# Binding a PqqD family chaperone, from helical face to strand edge

How do you grip a surface that is both greasy and acidic? This site mixes leucines, isoleucines and phenylalanines with carboxylates and exposed backbone, so a binder has to cover nonpolar groups without leaving their polar neighbours stranded. Our target is the HPr-rel-A system PqqD family peptide chaperone from Sphingomonas.

Here is its sequence: MEATRYRAPRAADLIATPMDEIVALFHHASGITHLVASPVPELLEALADRWMSAAEIEETFDILDGDRQDLVALLEELAVTGLIEQA

We start from this 93-residue minibinder: SDQALLDRRAELLLIAVEEPTPETGVEIHRIYMDLRARGFSFEAIRAEVRDYVRRMGFGDLEDRVLDLLRHVNQAYGNAMRYLENYPSLRPPN

This is the structural model for those sequences.
Amino acid sequence: MEATRYRAPRAADLIATPMDEIVALFHHASGITHLVASPVPELLEALADRWMSAAEIEETFDILDGDRQDLVALLEELAVTGLIEQA
Amino acid sequence: SDQALLDRRAELLLIAVEEPTPETGVEIHRIYMDLRARGFSFEAIRAEVRDYVRRMGFGDLEDRVLDLLRHVNQAYGNAMRYLENYPSLRPPN
Repeated sequence: MEATRYRAPRAADLIATPMDEIVALFHHASGITHLVASPVPELLEALADRWMSAAEIEETFDILDGDRQDLVALLEELAVTGLIEQA
Repeated sequence: SDQALLDRRAELLLIAVEEPTPETGVEIHRIYMDLRARGFSFEAIRAEVRDYVRRMGFGDLEDRVLDLLRHVNQAYGNAMRYLENYPSLRPPN
């Protein structure tokens, strides 16, 4: 069975505005503004317009205070909010 | 004042249901966070927005405005969860 893959919008499709510890992300296509914080902006940048599995994301990032289950939980929450796709 | 913030937020929501922009999105969320920091609950804010929309004659937009406010509160909750619950990631060199 192939692992789930995740993809974020192209960088051009999001407008980011810092709001102290929070970043407001406006998604042009939906007109929705999301509120995110680290590590979400960094993760979205890595996933911009390309598909990656959780394992591939772990190869790109070191997980400092969690494990793959924590990364997957974050990715699935981002998918529920509409910020990323999964396949 | 608190009432001025409540009225401005309701006005911005009315604008945003017709024309969402990055600028209105940021301002709506800043005001929402300020109201929450001042101790207003989502339920209190929702009641005030509903009352404003009805009082000012925008009753035909009530459902759309309250739905947008629900999304604003959802985004606030998501931001709080991100700050508390997710792993730190460090990209490789």

Every structure and binding effect you meet here is computed, and none is measured. A script picks the changes, and each mutant is built from the current lead and compared with it.

## The helices and the tail

We begin with Ala79Leu/Pro91Arg, under which predicted binding is severely impaired. In the current lead, Ala79, in the fourth helix, sits against target Ile22 and Leu35, while Pro91, in the C-terminal tail, touches target Phe61. The mutant has no reliable bound model. Leucine may crowd the helix contact, but this pair cannot separate the causes.

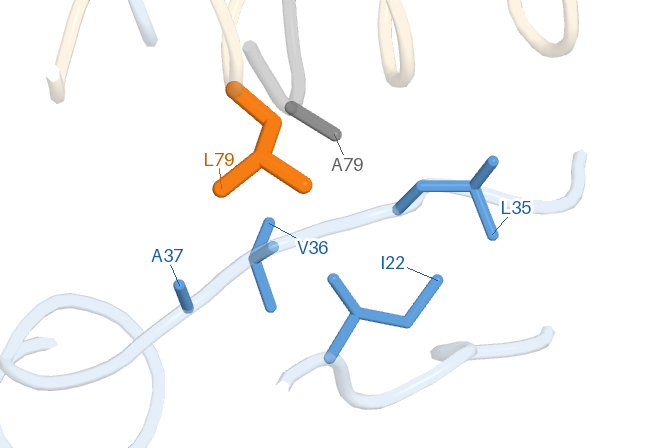
Ala79Leu beside target Ile22 and Leu35, with the old side chain gray, the new one orange and target residues blue. In every panel, a dashed line is a polar contact in that particular model; some don't hold up in repeat predictions, and the text doesn't count them.

With Asn78Glu/Tyr86Ala, engagement with the target likely fades sharply. Binder Asn78 only grazes target Glu77 and Thr81, but Tyr86, in the loop after the helix, covers target Leu74 and hydrogen-bonds to Glu77. No convincing complex emerges, and either losing the ring or bringing two acids together could be why.

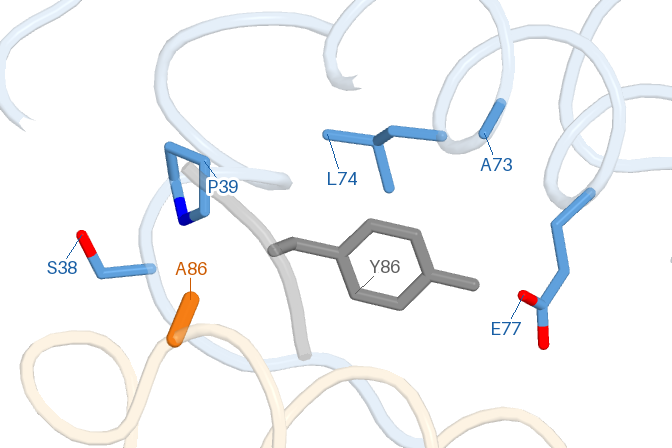
Tyr86Ala laid onto the earlier pose, near target Leu74 and Glu77.

Predicted binding strength for Thr21Trp/Val26Thr seems lower than for the current lead. Binder Thr21 brushes target Phe26, whereas tryptophan finds no lasting partner. In the binder's second helix, Thr26 keeps valine's contact with target Thr17 and adds Met19, so the contacts offer no clear explanation.

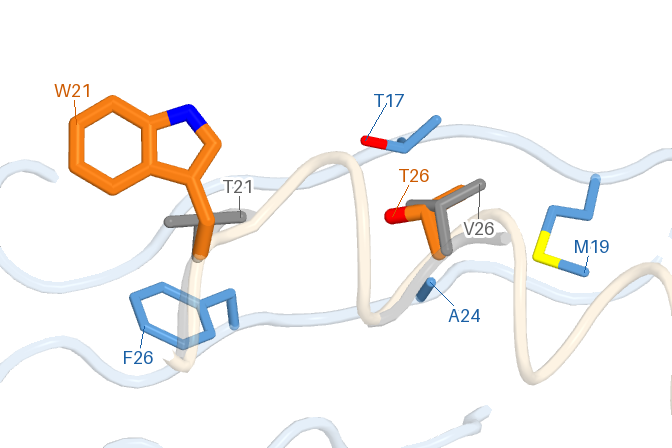
Thr21Trp/Val26Thr with target Thr17, Met19 and Phe26.

Against the current lead, Tyr86Phe/Leu89Gln likely loses heavily on binding. We remove the hydroxyl that bonds to target Glu77, and put an amide where leucine lies against target Pro39, Phe61 and Ile63. Either could hurt, and the mutant cannot be placed with confidence.

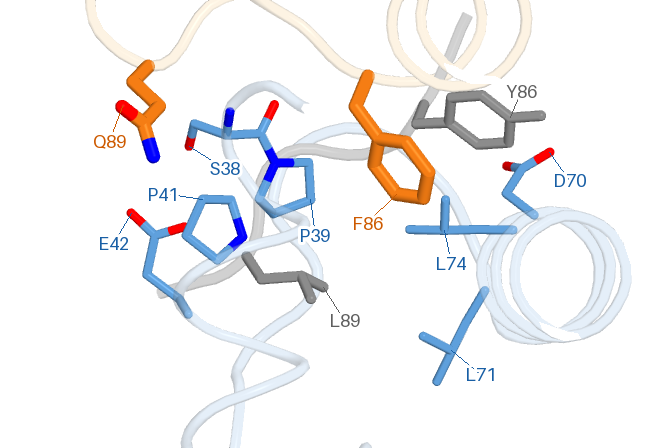
Tyr86Phe/Leu89Gln laid onto the earlier pose, near target Pro39, Asp70 and Leu74.

## The margins of the interface

Carrying Asp67Glu, the binder is expected to attach with about equal firmness. Neither acid makes a steady target contact from this part of the fourth helix, so the extra length presumably goes unnoticed. We keep aspartate.

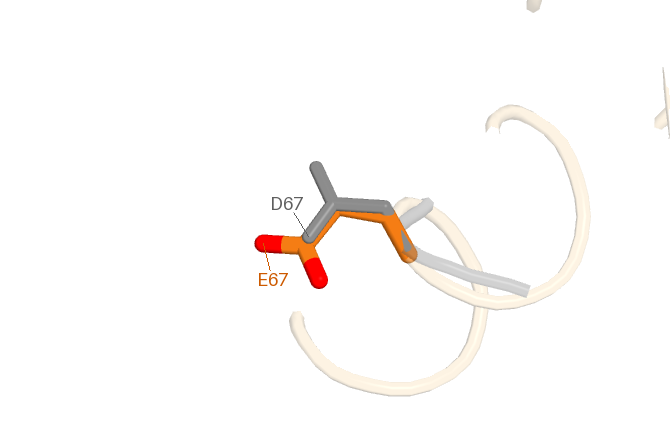
Asp67Glu, with no target residue close enough to draw.

Prediction places Arg30Gln roughly level with the current lead. Both side chains rest on target Met19 from the second helix, which suggests that this contact needs no positive charge. Elsewhere, binder Pro92 loses touch with target Phe61. The change is not adopted.

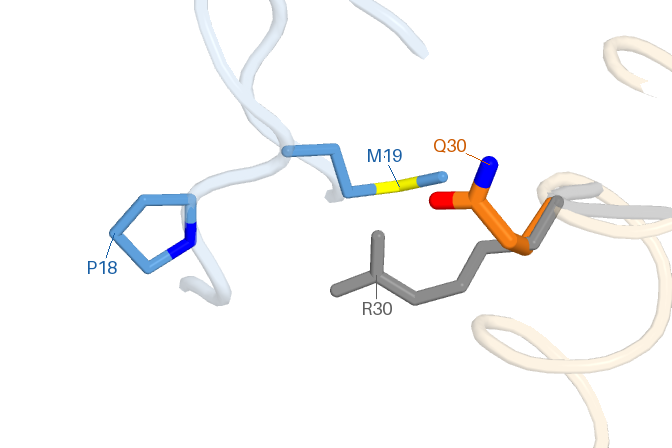
Arg30Gln beside target Pro18 and Met19.

Under Gly25Pro/Asn78Met, modelled binding is greatly impaired. Both original residues are marginal contacts, Gly25 near target Thr33 and Asn78 near target Glu77 and Thr81, yet the mutant has no trustworthy pose. Proline might distort the second helix, though methionine could contribute too.

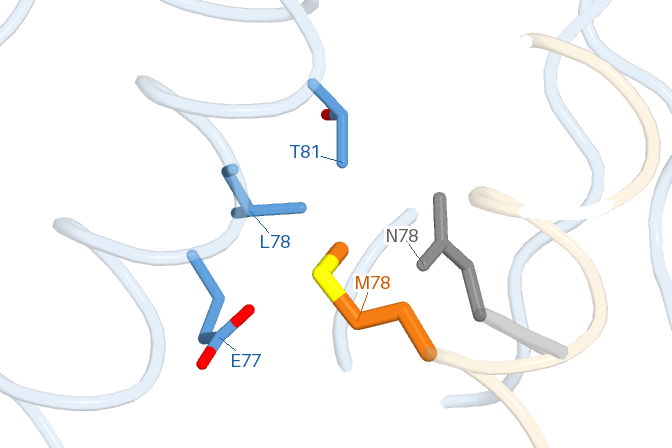
Asn78Met near target Glu77, Leu78 and Thr81.

## The tail and the second helix

With Pro87Asp/Arg90Asn, engagement likely falls away steeply. Binder Pro87 leans on target Asp70, while Arg90 pairs its backbone with target Asp62 and lies against Leu64. We get no dependable pose. Adding an acid and removing a base beside this acidic stretch may be unfavorable, as may losing proline's stiffness.

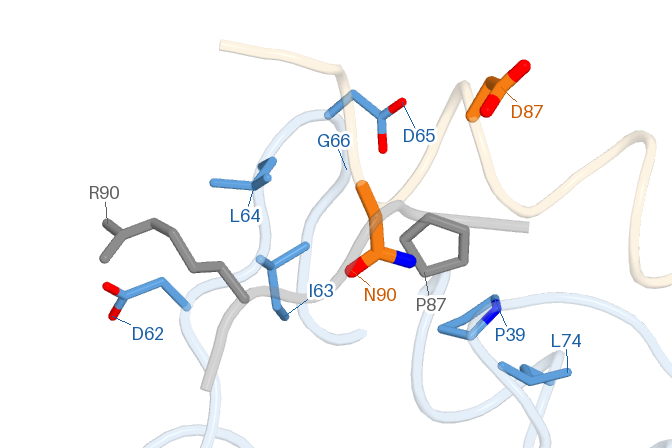
Pro87Asp/Arg90Asn laid onto the earlier pose, near target Asp62, Leu64 and Asp65.

For Gly25Leu, computed binding strength seems far lower than for the current lead. Glycine just skims target Thr33, and with leucine no well-defined complex is predicted. The second helix may pass too close to the target to take this branched side chain.

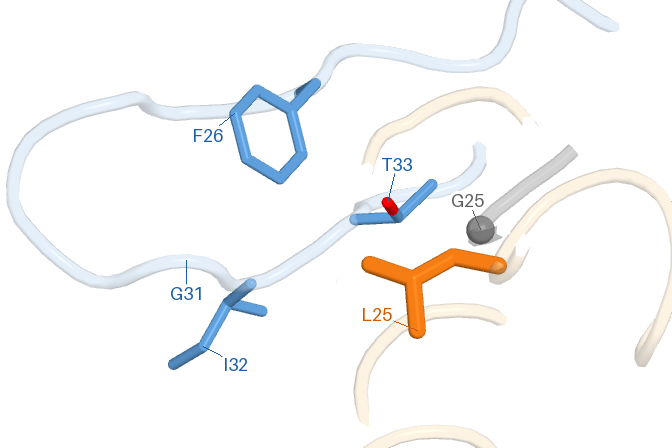
Gly25Leu laid onto the earlier pose, near target Phe26, Gly31 and Thr33.

Gly25Tyr likely loses on binding to the current lead, though less badly than leucine. Its ring settles on target Thr33 and Leu35, so size alone cannot be the story. Binder Val26 and His29 gain target Met19, and Ala79 gains target Val36, but binder Pro20, Pro22 and His29 lose target Gly31, Ile15 and Thr33, respectively. Making room apparently shifts the helix. Our starting design is still the current lead.

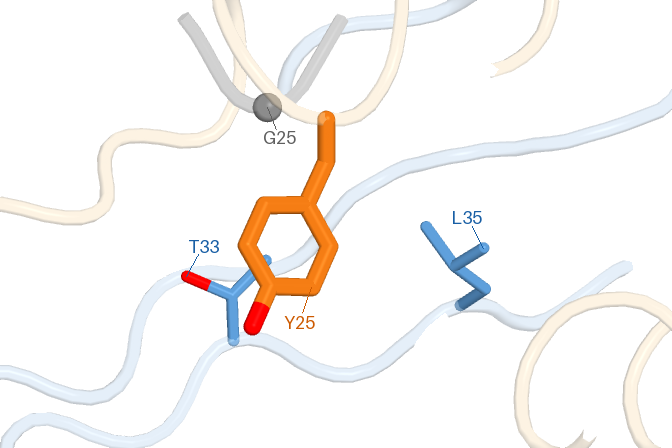
Gly25Tyr against target Thr33 and Leu35, with the old binder laid onto the new pose.

## The strand edge

Carrying Arg90Ile/Pro91Arg, the binder is predicted to attach much more firmly. Where Arg90 lay on target Leu64, Ile90 reaches into a hydrophobic pocket lined by target Pro39, Leu43, Phe61, Ile63 and Leu71. Binder position 91 leaves target Phe61 and takes over both the Leu64 contact and the backbone hydrogen bond with Asp62. Unlike proline, arginine has a backbone NH to offer.

Now look at the neighbours. Binder Leu89 leaves target Pro39 and Ile63 and bonds to the backbone of Leu64, while binder Ser88 and Asn93 gain hydrogen bonds to the backbones of target Asp65 and Glu59. The tail appears to slip by one residue, filling the pocket and pairing more fully with the target. The two changes share the credit, and this mutant becomes the current lead.

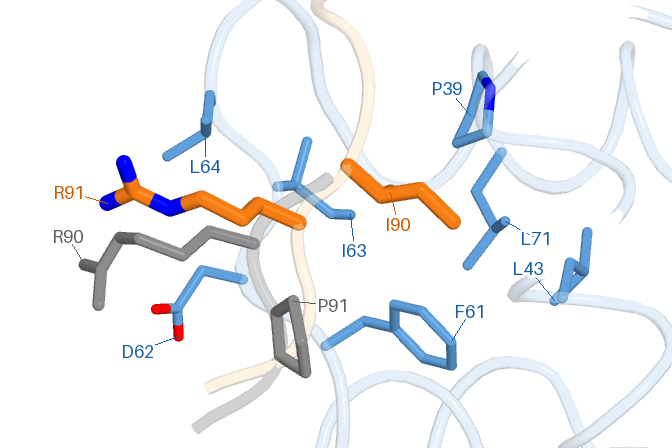
Arg90Ile/Pro91Arg among target Pro39, Leu43, Phe61, Asp62 and Ile63, with the old binder laid onto the new pose.

## The fourth helix and the loop beyond it

Prediction puts Ala79Leu far below the current lead. Alanine fits against target Ile22 and Leu35, and leucine alone is enough to leave us without a credible pose. We can infer a tight space, which could also account for our first mutant.

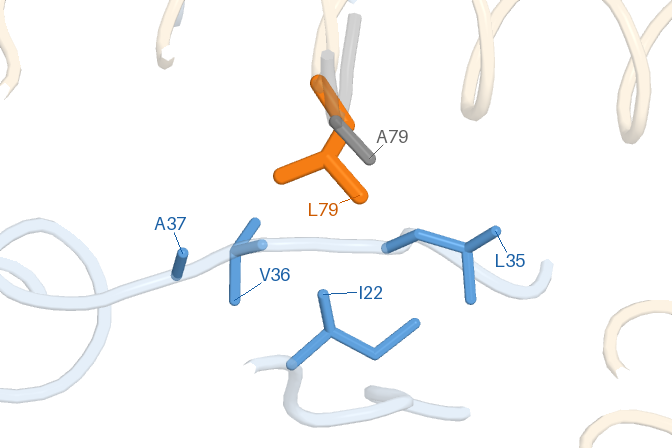
Ala79Leu beside target Ile22, Leu35, Val36 and Ala37.

Under Arg81Asp, predicted binding is essentially preserved. That may surprise you, since a salt bridge with target Glu77 becomes a meeting of like charges. Binder Tyr82 gains packing against that glutamate as Tyr86 loses it, and binder Leu83 leaves target Glu21. Perhaps water screens the charges and the bridge is worth little. Arginine stays.

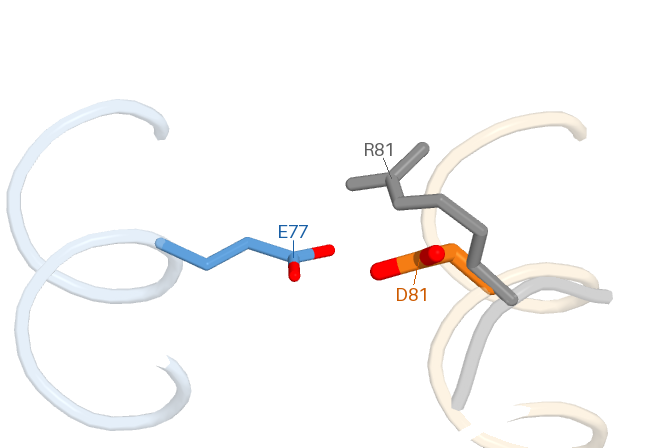
Arg81Asp next to target Glu77.

With Tyr86Phe/Leu89Ala, engagement likely weakens. Phenylalanine keeps target Leu74 and picks up Pro39, but cannot hydrogen-bond to Glu77. Alanine keeps the backbone bond to target Leu64 but gives up leucine's packing against Asp70 and Leu74. Binder Tyr82, Ser88 and Ile90 also shed contacts, and gains at target Thr33 and His34 apparently do not compensate.

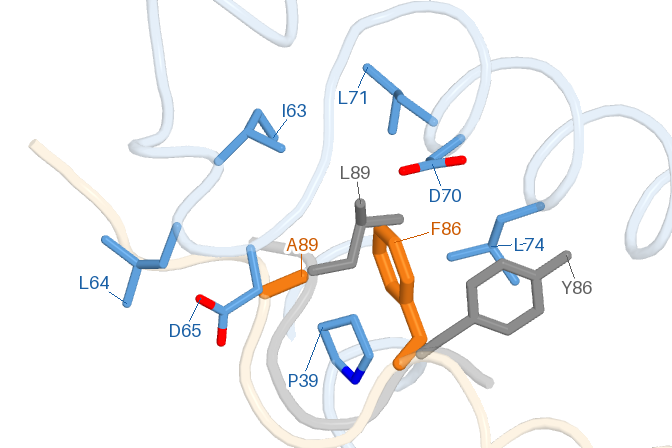
Tyr86Phe/Leu89Ala near target Pro39, Leu64, Asp70 and Leu74.

For Ser88Gly, predicted binding strength seems higher than for the current lead. Serine makes a backbone hydrogen bond with target Asp65, whereas glycine hardly meets Leu64 or Asp65, and binder Ile90 loses target Leu71. These contacts do not explain a gain; possibly glycine lets the loop turn with less strain. We carry it forward.

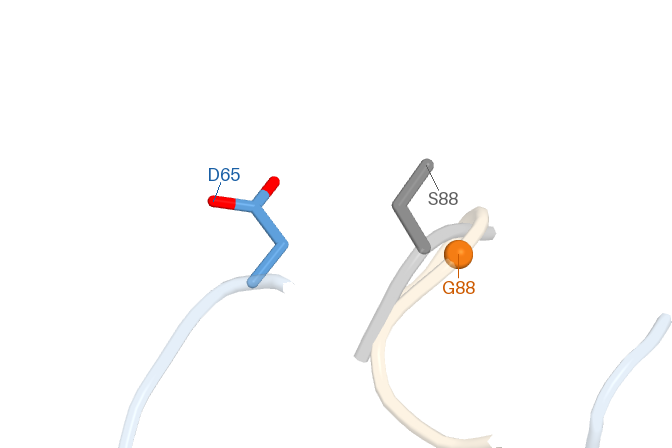
Ser88Gly beside target Asp65.

Against this new lead, Tyr76Thr/Arg81Val likely loses on binding by a wide margin. Binder Tyr76 only brushes target Leu35, Arg81 pairs with target Glu77, and the mutant has no reliable pose. Since aspartate is tolerated at position 81, the missing salt bridge is an unlikely explanation. Two beta-branched residues may instead destabilize the helix.

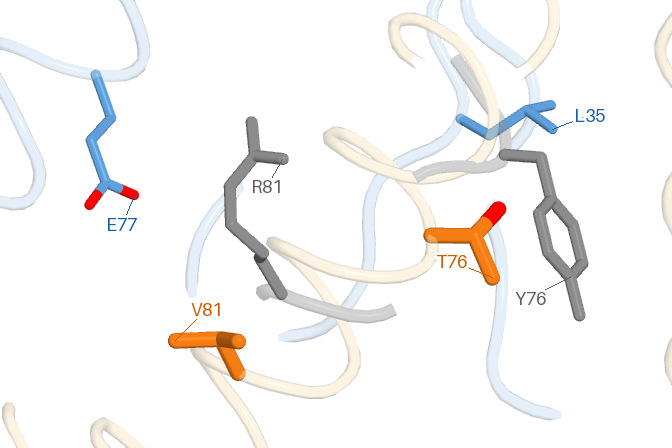
Tyr76Thr/Arg81Val near target Leu35 and Glu77.

## The whole interface

Our best design carries Ser88Gly/Arg90Ile/Pro91Arg and is predicted to bind far better than the start, with a confidently modelled interface.

Its sequence is: SDQALLDRRAELLLIAVEEPTPETGVEIHRIYMDLRARGFSFEAIRAEVRDYVRRMGFGDLEDRVLDLLRHVNQAYGNAMRYLENYPGLIRPN

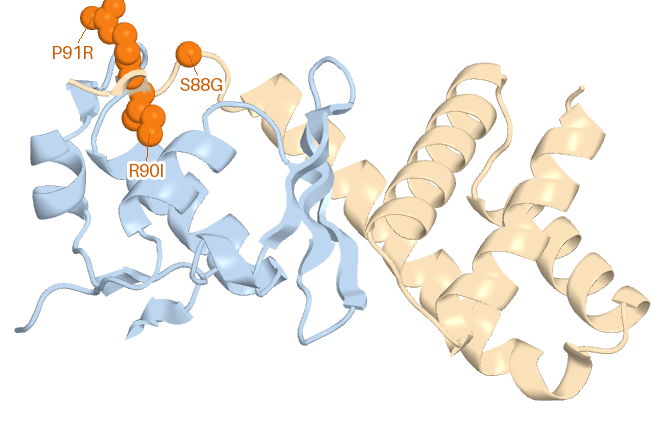
The final complex, with the target pale blue, the binder pale orange and the side chains changed from the start as orange spheres.

So what does this target want? The predictions favor a tail whose backbone pairs with target Thr60, Asp62 and Leu64, with hydrophobic Ile90 in the pocket, Arg91 beside it in place of proline, and a flexible glycine at binder position 88. They favor keeping binder Tyr86 and Leu89, though neither is tested alone. Binder Tyr82 and Leu83, never varied, cover more of the nonpolar surface, while the second helix lays Pro22, Val26, His29 and Met33 across the target's strands.

Where the helices come close, the predictions favor small residues, glycine at binder position 25 and alanine at 79, so avoid bulk there. Charge at binder positions 30 and 81 seems to matter little. More tentatively, since the evidence comes from paired changes, avoid making the tail more acidic or adding beta-branched residues to the fourth helix.